# Pairing a minibinder with the strand edge of a mycobacterial 3-ketoacyl-ACP reductase

The binder covers an exposed strand edge and the largely hydrophobic helix face beside it, on a 3-ketoacyl-ACP reductase from an unclassified Mycobacterium. All structures and outcomes here are model predictions, not experimental findings.

Target sequence: MARTLANELGPSSIRVNTVHPGPVATPMILNEGTIRRLRPDLENPTAADAAEVLRARNLLPVPWVEPVDVANVAVFLASEEARYITGTQLVVDAGLTQKAT

Starting binder, 72 residues: GIEFRKSGPDGGYVEAYDRDTGRRLRVPFRFENGVLILYVRARHVRPENLELFRALVAHYAAQFIPILVHRN

Co-folded model of the target and the binder:
Amino acid sequence: MARTLANELGPSSIRVNTVHPGPVATPMILNEGTIRRLRPDLENPTAADAAEVLRARNLLPVPWVEPVDVANVAVFLASEEARYITGTQLVVDAGLTQKAT
Amino acid sequence: GIEFRKSGPDGGYVEAYDRDTGRRLRVPFRFENGVLILYVRARHVRPENLELFRALVAHYAAQFIPILVHRN
Repeated sequence: MARTLANELGPSSIRVNTVHPGPVATPMILNEGTIRRLRPDLENPTAADAAEVLRARNLLPVPWVEPVDVANVAVFLASEEARYITGTQLVVDAGLTQKAT
Repeated sequence: GIEFRKSGPDGGYVEAYDRDTGRRLRVPFRFENGVLILYVRARHVRPENLELFRALVAHYAAQFIPILVHRN
């Protein structure tokens, strides 16, 4: 979607970019259902137990990114410092999509 | 703290309001196919608005993939 809009709007000097987060520290990840799904081996899993699994999936030794980390990328993309950046999908996922397994 | 609202379900503006300072930021938006399209202008990311802009994006980024349409 961003690539299509960037092609359509670029001649008008309008930049279009997407920020793709990995797991973000929110109630959508930090809830009992997700915790149990990540640690079905444990009877009473905690958030820390689930975090261990998520951390192992990432290149960086963290289980998730924070909402502010995604927002900071958006600020940069909207700034004059990104004036020649358009049509890109910028992934913010602690290396999840790039980890060799 | 900062309060958030949308003026409509699929379009209009998204708003961040800082109760402590009385400052308010509104950014035009559309919601389509699981993405939140933010129509960002230079004024939205000026230094005086960065805290609210950052909070606004952080609030929605967990729910939607933000697409930033930047106009000068």

Initially, binder Pro66, Leu68 and His70 make backbone hydrogen bonds to target Val19, Asn17 and Arg15, respectively. The binder's helix lies along the target's, from Pro67 to Ala78. Each step makes replacements in the parent, the best binder so far.

## The edge strand and its neighboring helix

Carrying Ala58Leu, Leu68His and Val69Ile, the modelled complex in step 1 appears less stable than the parent. Binder Leu58 reaches more of the target helix, but the pose shifts. Strand residue 68 loses its backbone bond and its packing on target Ala74 and Leu77, and Ile69 only grazes the target. A polar histidine probably suits that hydrophobic patch poorly.

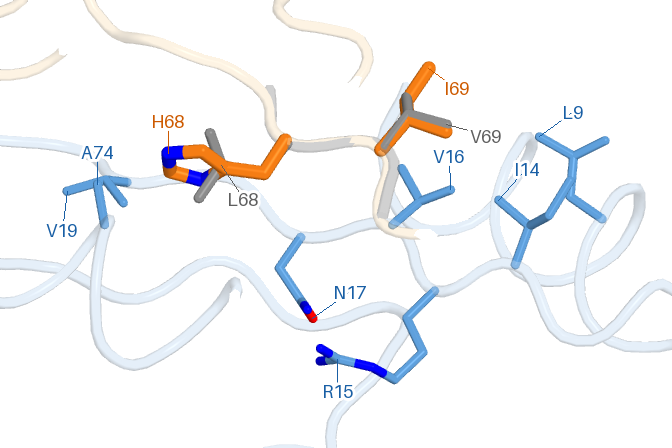
Leu68His and Val69Ile near target Arg15, Val16 and Asn17, with old side chains gray, new ones orange and target residues blue. In every panel, a dashed line is a polar contact in that particular model; the text counts only contacts that most of the models share.

In step 2, Ser7Ala with Leu50Val increases predicted affinity. Binder residue 7 makes no steady contact either way. The smaller Val50 still rests on target Val75, and binder Phe53 now reaches target Ala78, so the helices may fit more snugly. This design becomes the parent.

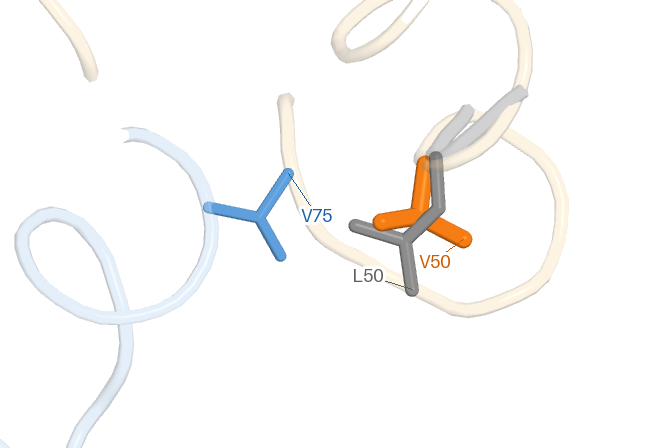
Leu50Val beside target Val75.

Under Arg54Tyr and Leu68Phe, in step 3, predicted binding is far worse. Binder Tyr54 keeps the hydrogen bond to target Asn72 but loses target Val68. Binder Phe68 leaves target Ala74 and Leu77 for Val19, and binder Pro66 loses its backbone bond. The ring may not fit where leucine did.

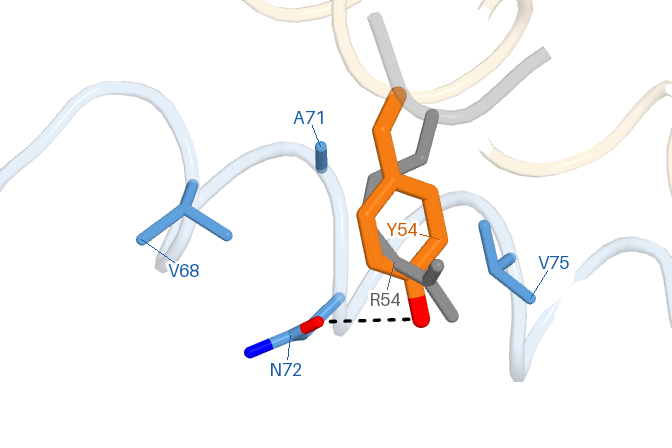
Arg54Tyr with target Val68, Ala71, Asn72 and Val75.

In step 4, Arg54Tyr, Leu68Ser and His70Asp together are a large predicted loss. The model cannot place the binder reliably, so there are no new contacts to read. All three original side chains touched the target helix, and changing them at once plausibly removes too much anchorage.

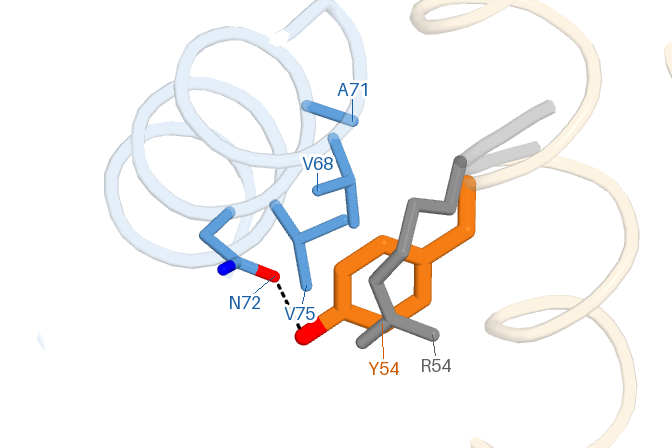
Arg54Tyr and target Val68, Ala71, Asn72 and Val75.

With Ala61Leu, Ile67Phe and Arg71Leu, the modelled complex in step 5 looks much less stable. Binder Leu61 stays on target Val70, and Leu71 finds target Leu9 and Val16 besides Ile14. However, binder Phe67 trades target Met1 and Thr18 for His20, and the strand slips two residues, pairing binder Leu68 with target Val19. The added hydrophobic bulk apparently cannot pay for that displacement.

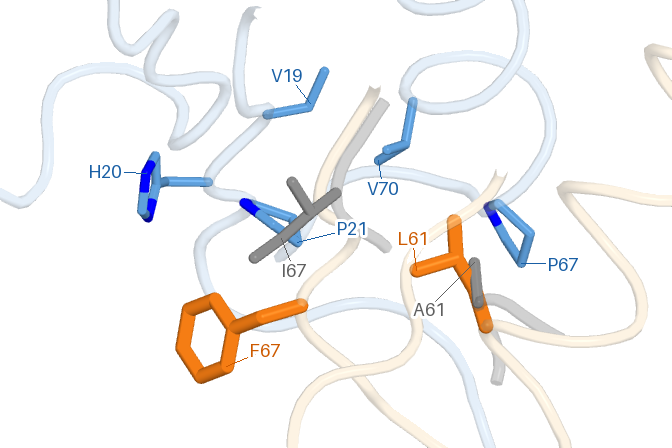
Ile67Phe and Ala61Leu near target His20 and Val70, with the old binder laid onto the new pose.

## The loops and the helix face

Following Asn33Asp, Arg54Asp and Phe64Gly, in step 6, computed affinity rises. Binder Asp33 and Val35 pick up target Met1. Binder Asp54 loses target Val68 and Ala71 but keeps Val75 and bonds to the backbone of Asn72. Gly64 only brushes target Pro21, though a glycine could let this binder loop relax.

The pose shifts: binder Pro66 gives up its backbone bond to lie against target His20, and binder Leu68 now faces target Met1, Ala2 and Val16. No single replacement can be credited, and all three pass into the new parent.

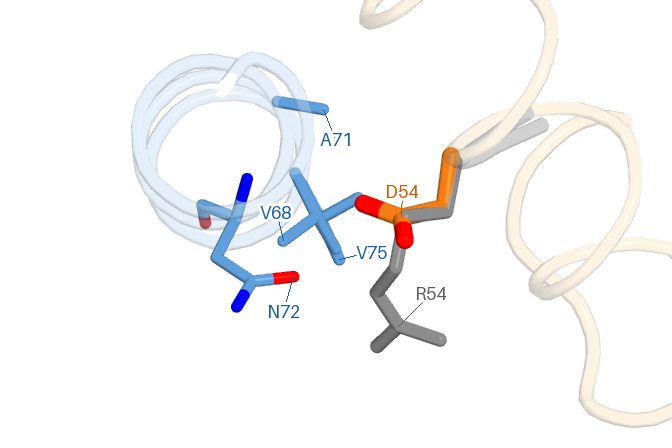
Arg54Asp beside target Ala71, Asn72 and Val75.

Under Ala61Leu and Leu68Val, step 7 is predicted to bind less well. Binder Leu61 adds target Pro21 and Ala71 to its contact with Val70. The shorter binder Val68 touches only target Thr18, abandoning Met1, Ala2 and Val16. Either lost reach on the strand or crowding between the helices could be responsible.

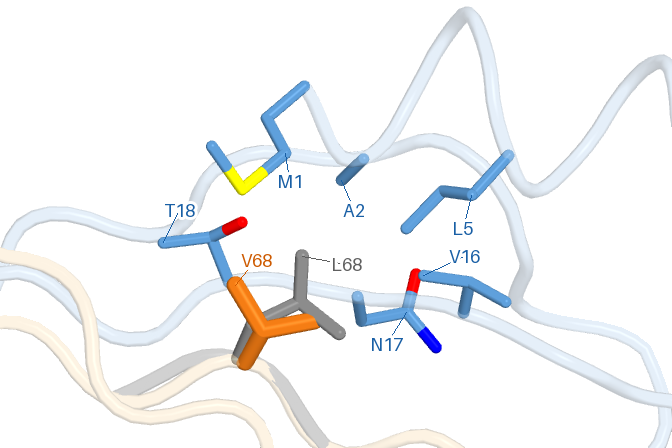
Leu68Val with target Met1, Ala2, Val16 and Thr18.

Asp54Arg, step 8, is a predicted gain. The restored arginine lies across target Ala71 and Val75 and hydrogen-bonds to Asn72. Its long aliphatic stem and polar tip seem to suit this mixed surface better than a short carboxylate, suggesting that step 6 gained despite Asp54.

This becomes the parent. Its strand sits one residue out of the starting register, with binder Ile67, Val69 and Arg71 paired to target Val19, Asn17 and Arg15.

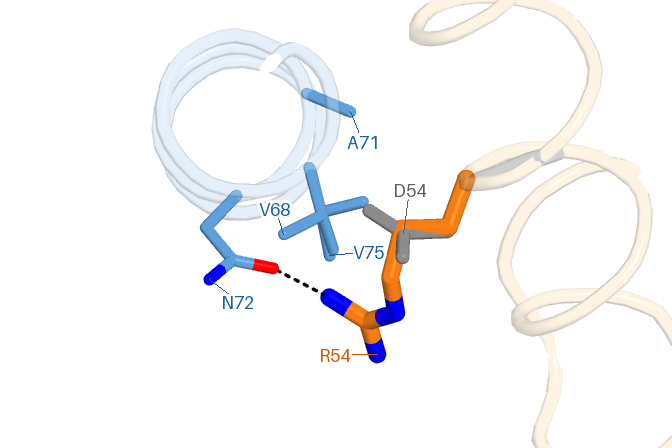
Asp54Arg with target Ala71, Asn72 and Val75.

## Around the target's first residue

Carrying Phe53Leu, Ile67Arg and Leu68Ile, the step 9 complex is predicted to be far less stable. Binder Leu53 keeps target Val75 but no longer reaches Ala78. The strand slips, so binder Arg67 meets target His20 and Ile68 takes over the bond to Val19. Binder residues 32, 33, 35 and 68 all release target Met1, probably a substantial part of the cost.

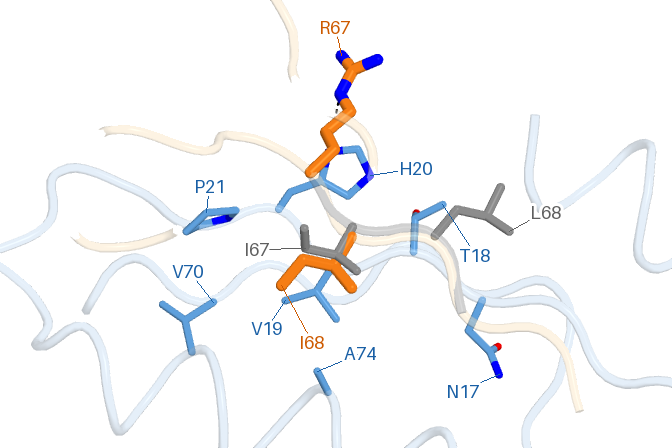
Leu68Ile and Ile67Arg near target Val19 and His20.

After Asp33Met, in step 10, predicted affinity is essentially maintained, and the parent stays. Both side chains lie against target Met1, so this binder loop contact seems not to need a charge.

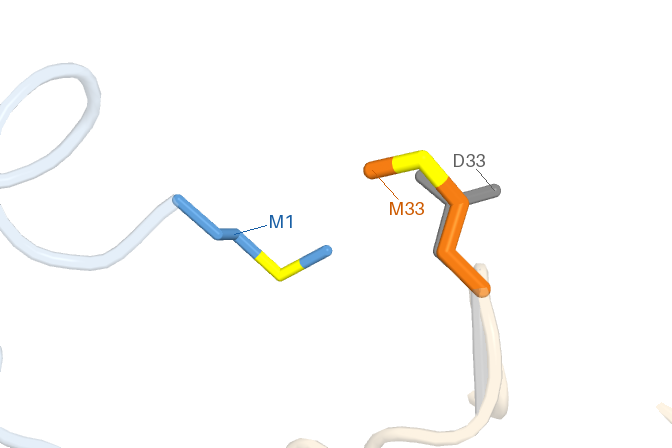
Asp33Met beside target Met1.

Under Val50Leu, Ala58Val and Pro66Ile, modelled binding in step 11 is much worse. The two helix positions keep their partners, target Val75 and Pro67. Binder Ile66 leaves target His20 for Met1, Ala2 and Thr18, while binder Ile65 pairs with target Val19. The shifted pose also separates binder Val35, Val45 and Arg54 from target Met1, Ala78 and Ala71, respectively. Proline's rigidity may have helped set the register.

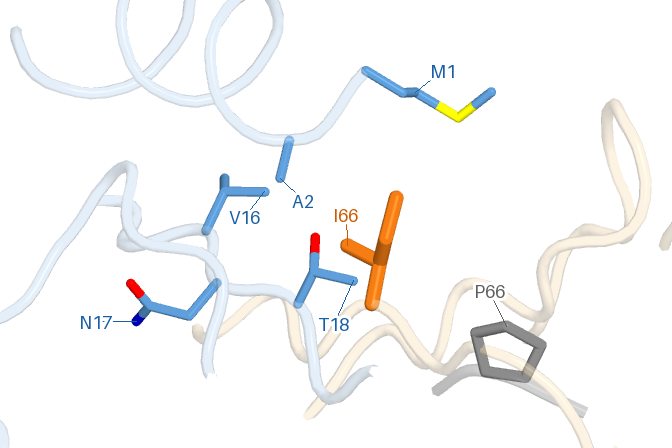
Pro66Ile near target Met1, Ala2 and Thr18, with the old binder laid onto the new pose.

## The strand's end and the helix tip

In step 12, Val45Glu with Val69Ile is predicted to be roughly binding-neutral, leaving the parent unchanged. Binder Glu45 still touches target Ala78, with no evident penalty for approaching the like-charged Glu80. Binder Ile69, β-branched like valine, retains the backbone bond and the packing on target Ala74 and Ala78.

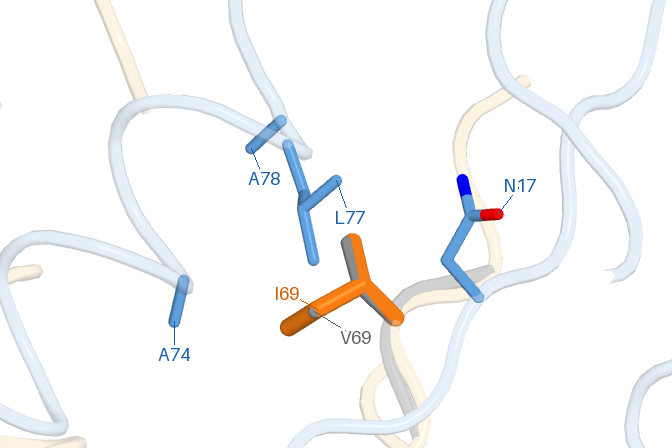
Val69Ile with target Asn17, Ala74, Leu77 and Ala78.

With Val35Lys, Ile67Asp and Arg71Lys, the modelled complex in step 13 appears far less stable. Binder Lys35 still touches target Met1. Binder Asp67 hydrogen-bonds to target His20 but loses the backbone bond to Val19. Binder Lys71 moves to target Leu9 and Ile14, giving up the pairing with Arg15 and the salt bridge to Glu80. The strand thus loses its anchors at both ends.

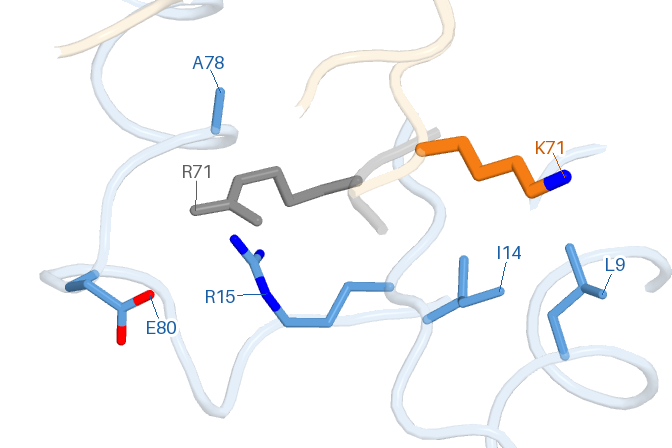
Arg71Lys among target Leu9, Ile14, Arg15, Ala78 and Glu80.

Following Val69Ile and Arg71Lys, in step 14, expected affinity holds about level, and the parent is kept. Both residues retain their backbone bonds, and lysine preserves the salt bridge to target Glu80. The bond to target Ala78's backbone goes, as does binder Val45's contact with that residue. Lysine is therefore tolerated, which points to Ile67Asp or Val35Lys as the trouble in step 13.

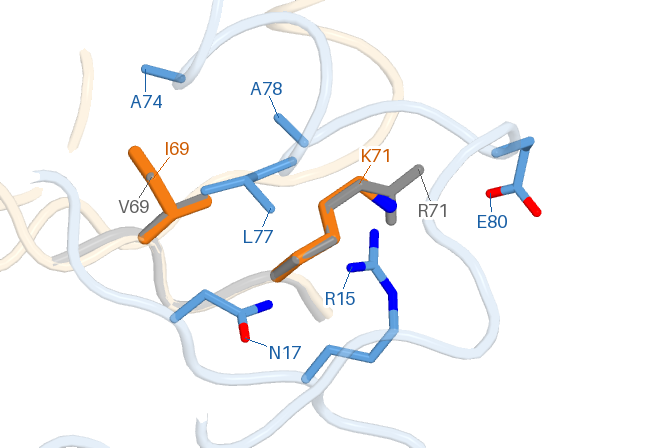
Arg71Lys and Val69Ile with target Arg15, Asn17, Ala78 and Glu80.

Under His70Glu, in step 15, predicted binding is practically unaffected, so the parent stands. Binder Glu70 touches target Leu9 as well as Ile14, and binder Leu68 gains target Leu5. The contacts do not explain why this brings no benefit.

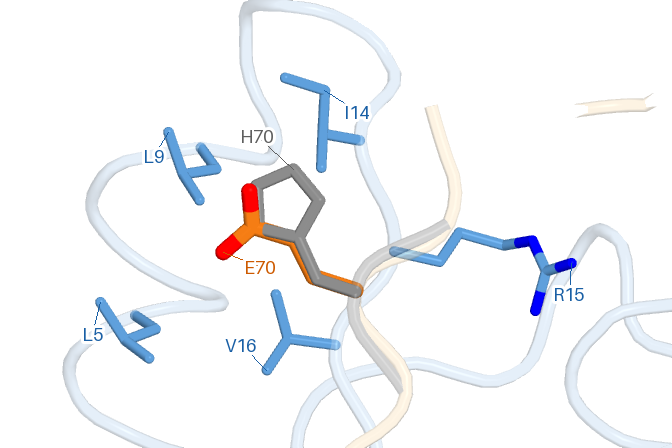
His70Glu near target Leu5, Leu9 and Ile14.

Val45Ala, step 16, is about neutral in the prediction and is not carried forward. Alanine still meets target Ala78, as valine and glutamate do, suggesting an undemanding position at the rim.

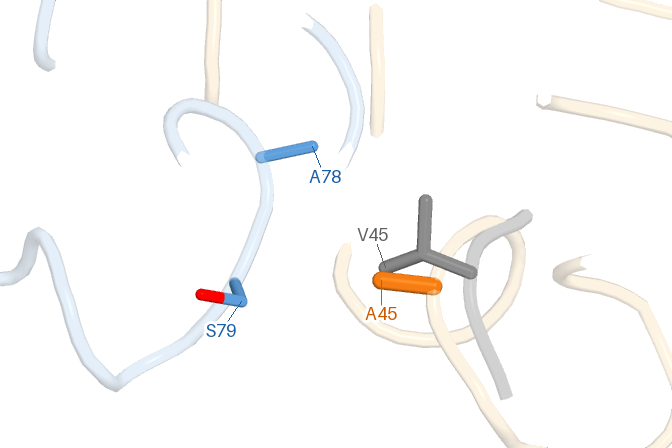
Val45Ala beside target Ala78 and Ser79.

## What this surface asks of a binder

The best design comes from step 8. It carries Ser7Ala, Asn33Asp, Leu50Val and Phe64Gly, has a confidently modelled interface, and is predicted to bind far better than the start.

Final binder: GIEFRKAGPDGGYVEAYDRDTGRRLRVPFRFEDGVLILYVRARHVRPENVELFRALVAHYAAQGIPILVHRN

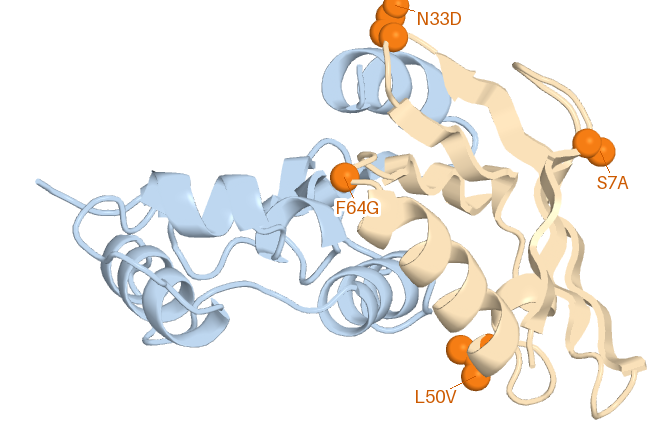
The final complex, target pale blue and binder pale orange, with side chains that differ from the start as orange spheres.

The predictions favor a strand paired through binder residues 67, 69 and 71 to target Val19, Asn17 and Arg15. On the binder, that means Pro66 leading into Ile67, leucine at 68 against target Met1 and Val16, valine or isoleucine at 69, and arginine or lysine at 71 for target Glu80.

On the binder's helix, the favored design has Val50 and Phe53 covering target Val75 and Ala78, arginine at 54 reaching target Asn72, and alanines at 58 and 61. Binder residues 32, 33, 35 and 37 gather around target Met1, while positions 33, 45 and 70 tolerate the changes tried.

The predictions discourage charged or aromatic residues at binder position 67, replacing Pro66 or Leu68, and adding bulk at 58 or 61. These warnings all come from combined replacements, so individual blame is uncertain. The recurring pattern is that extra side-chain contacts do not make up for disrupted strand pairing, unless the whole interface settles into a better fit.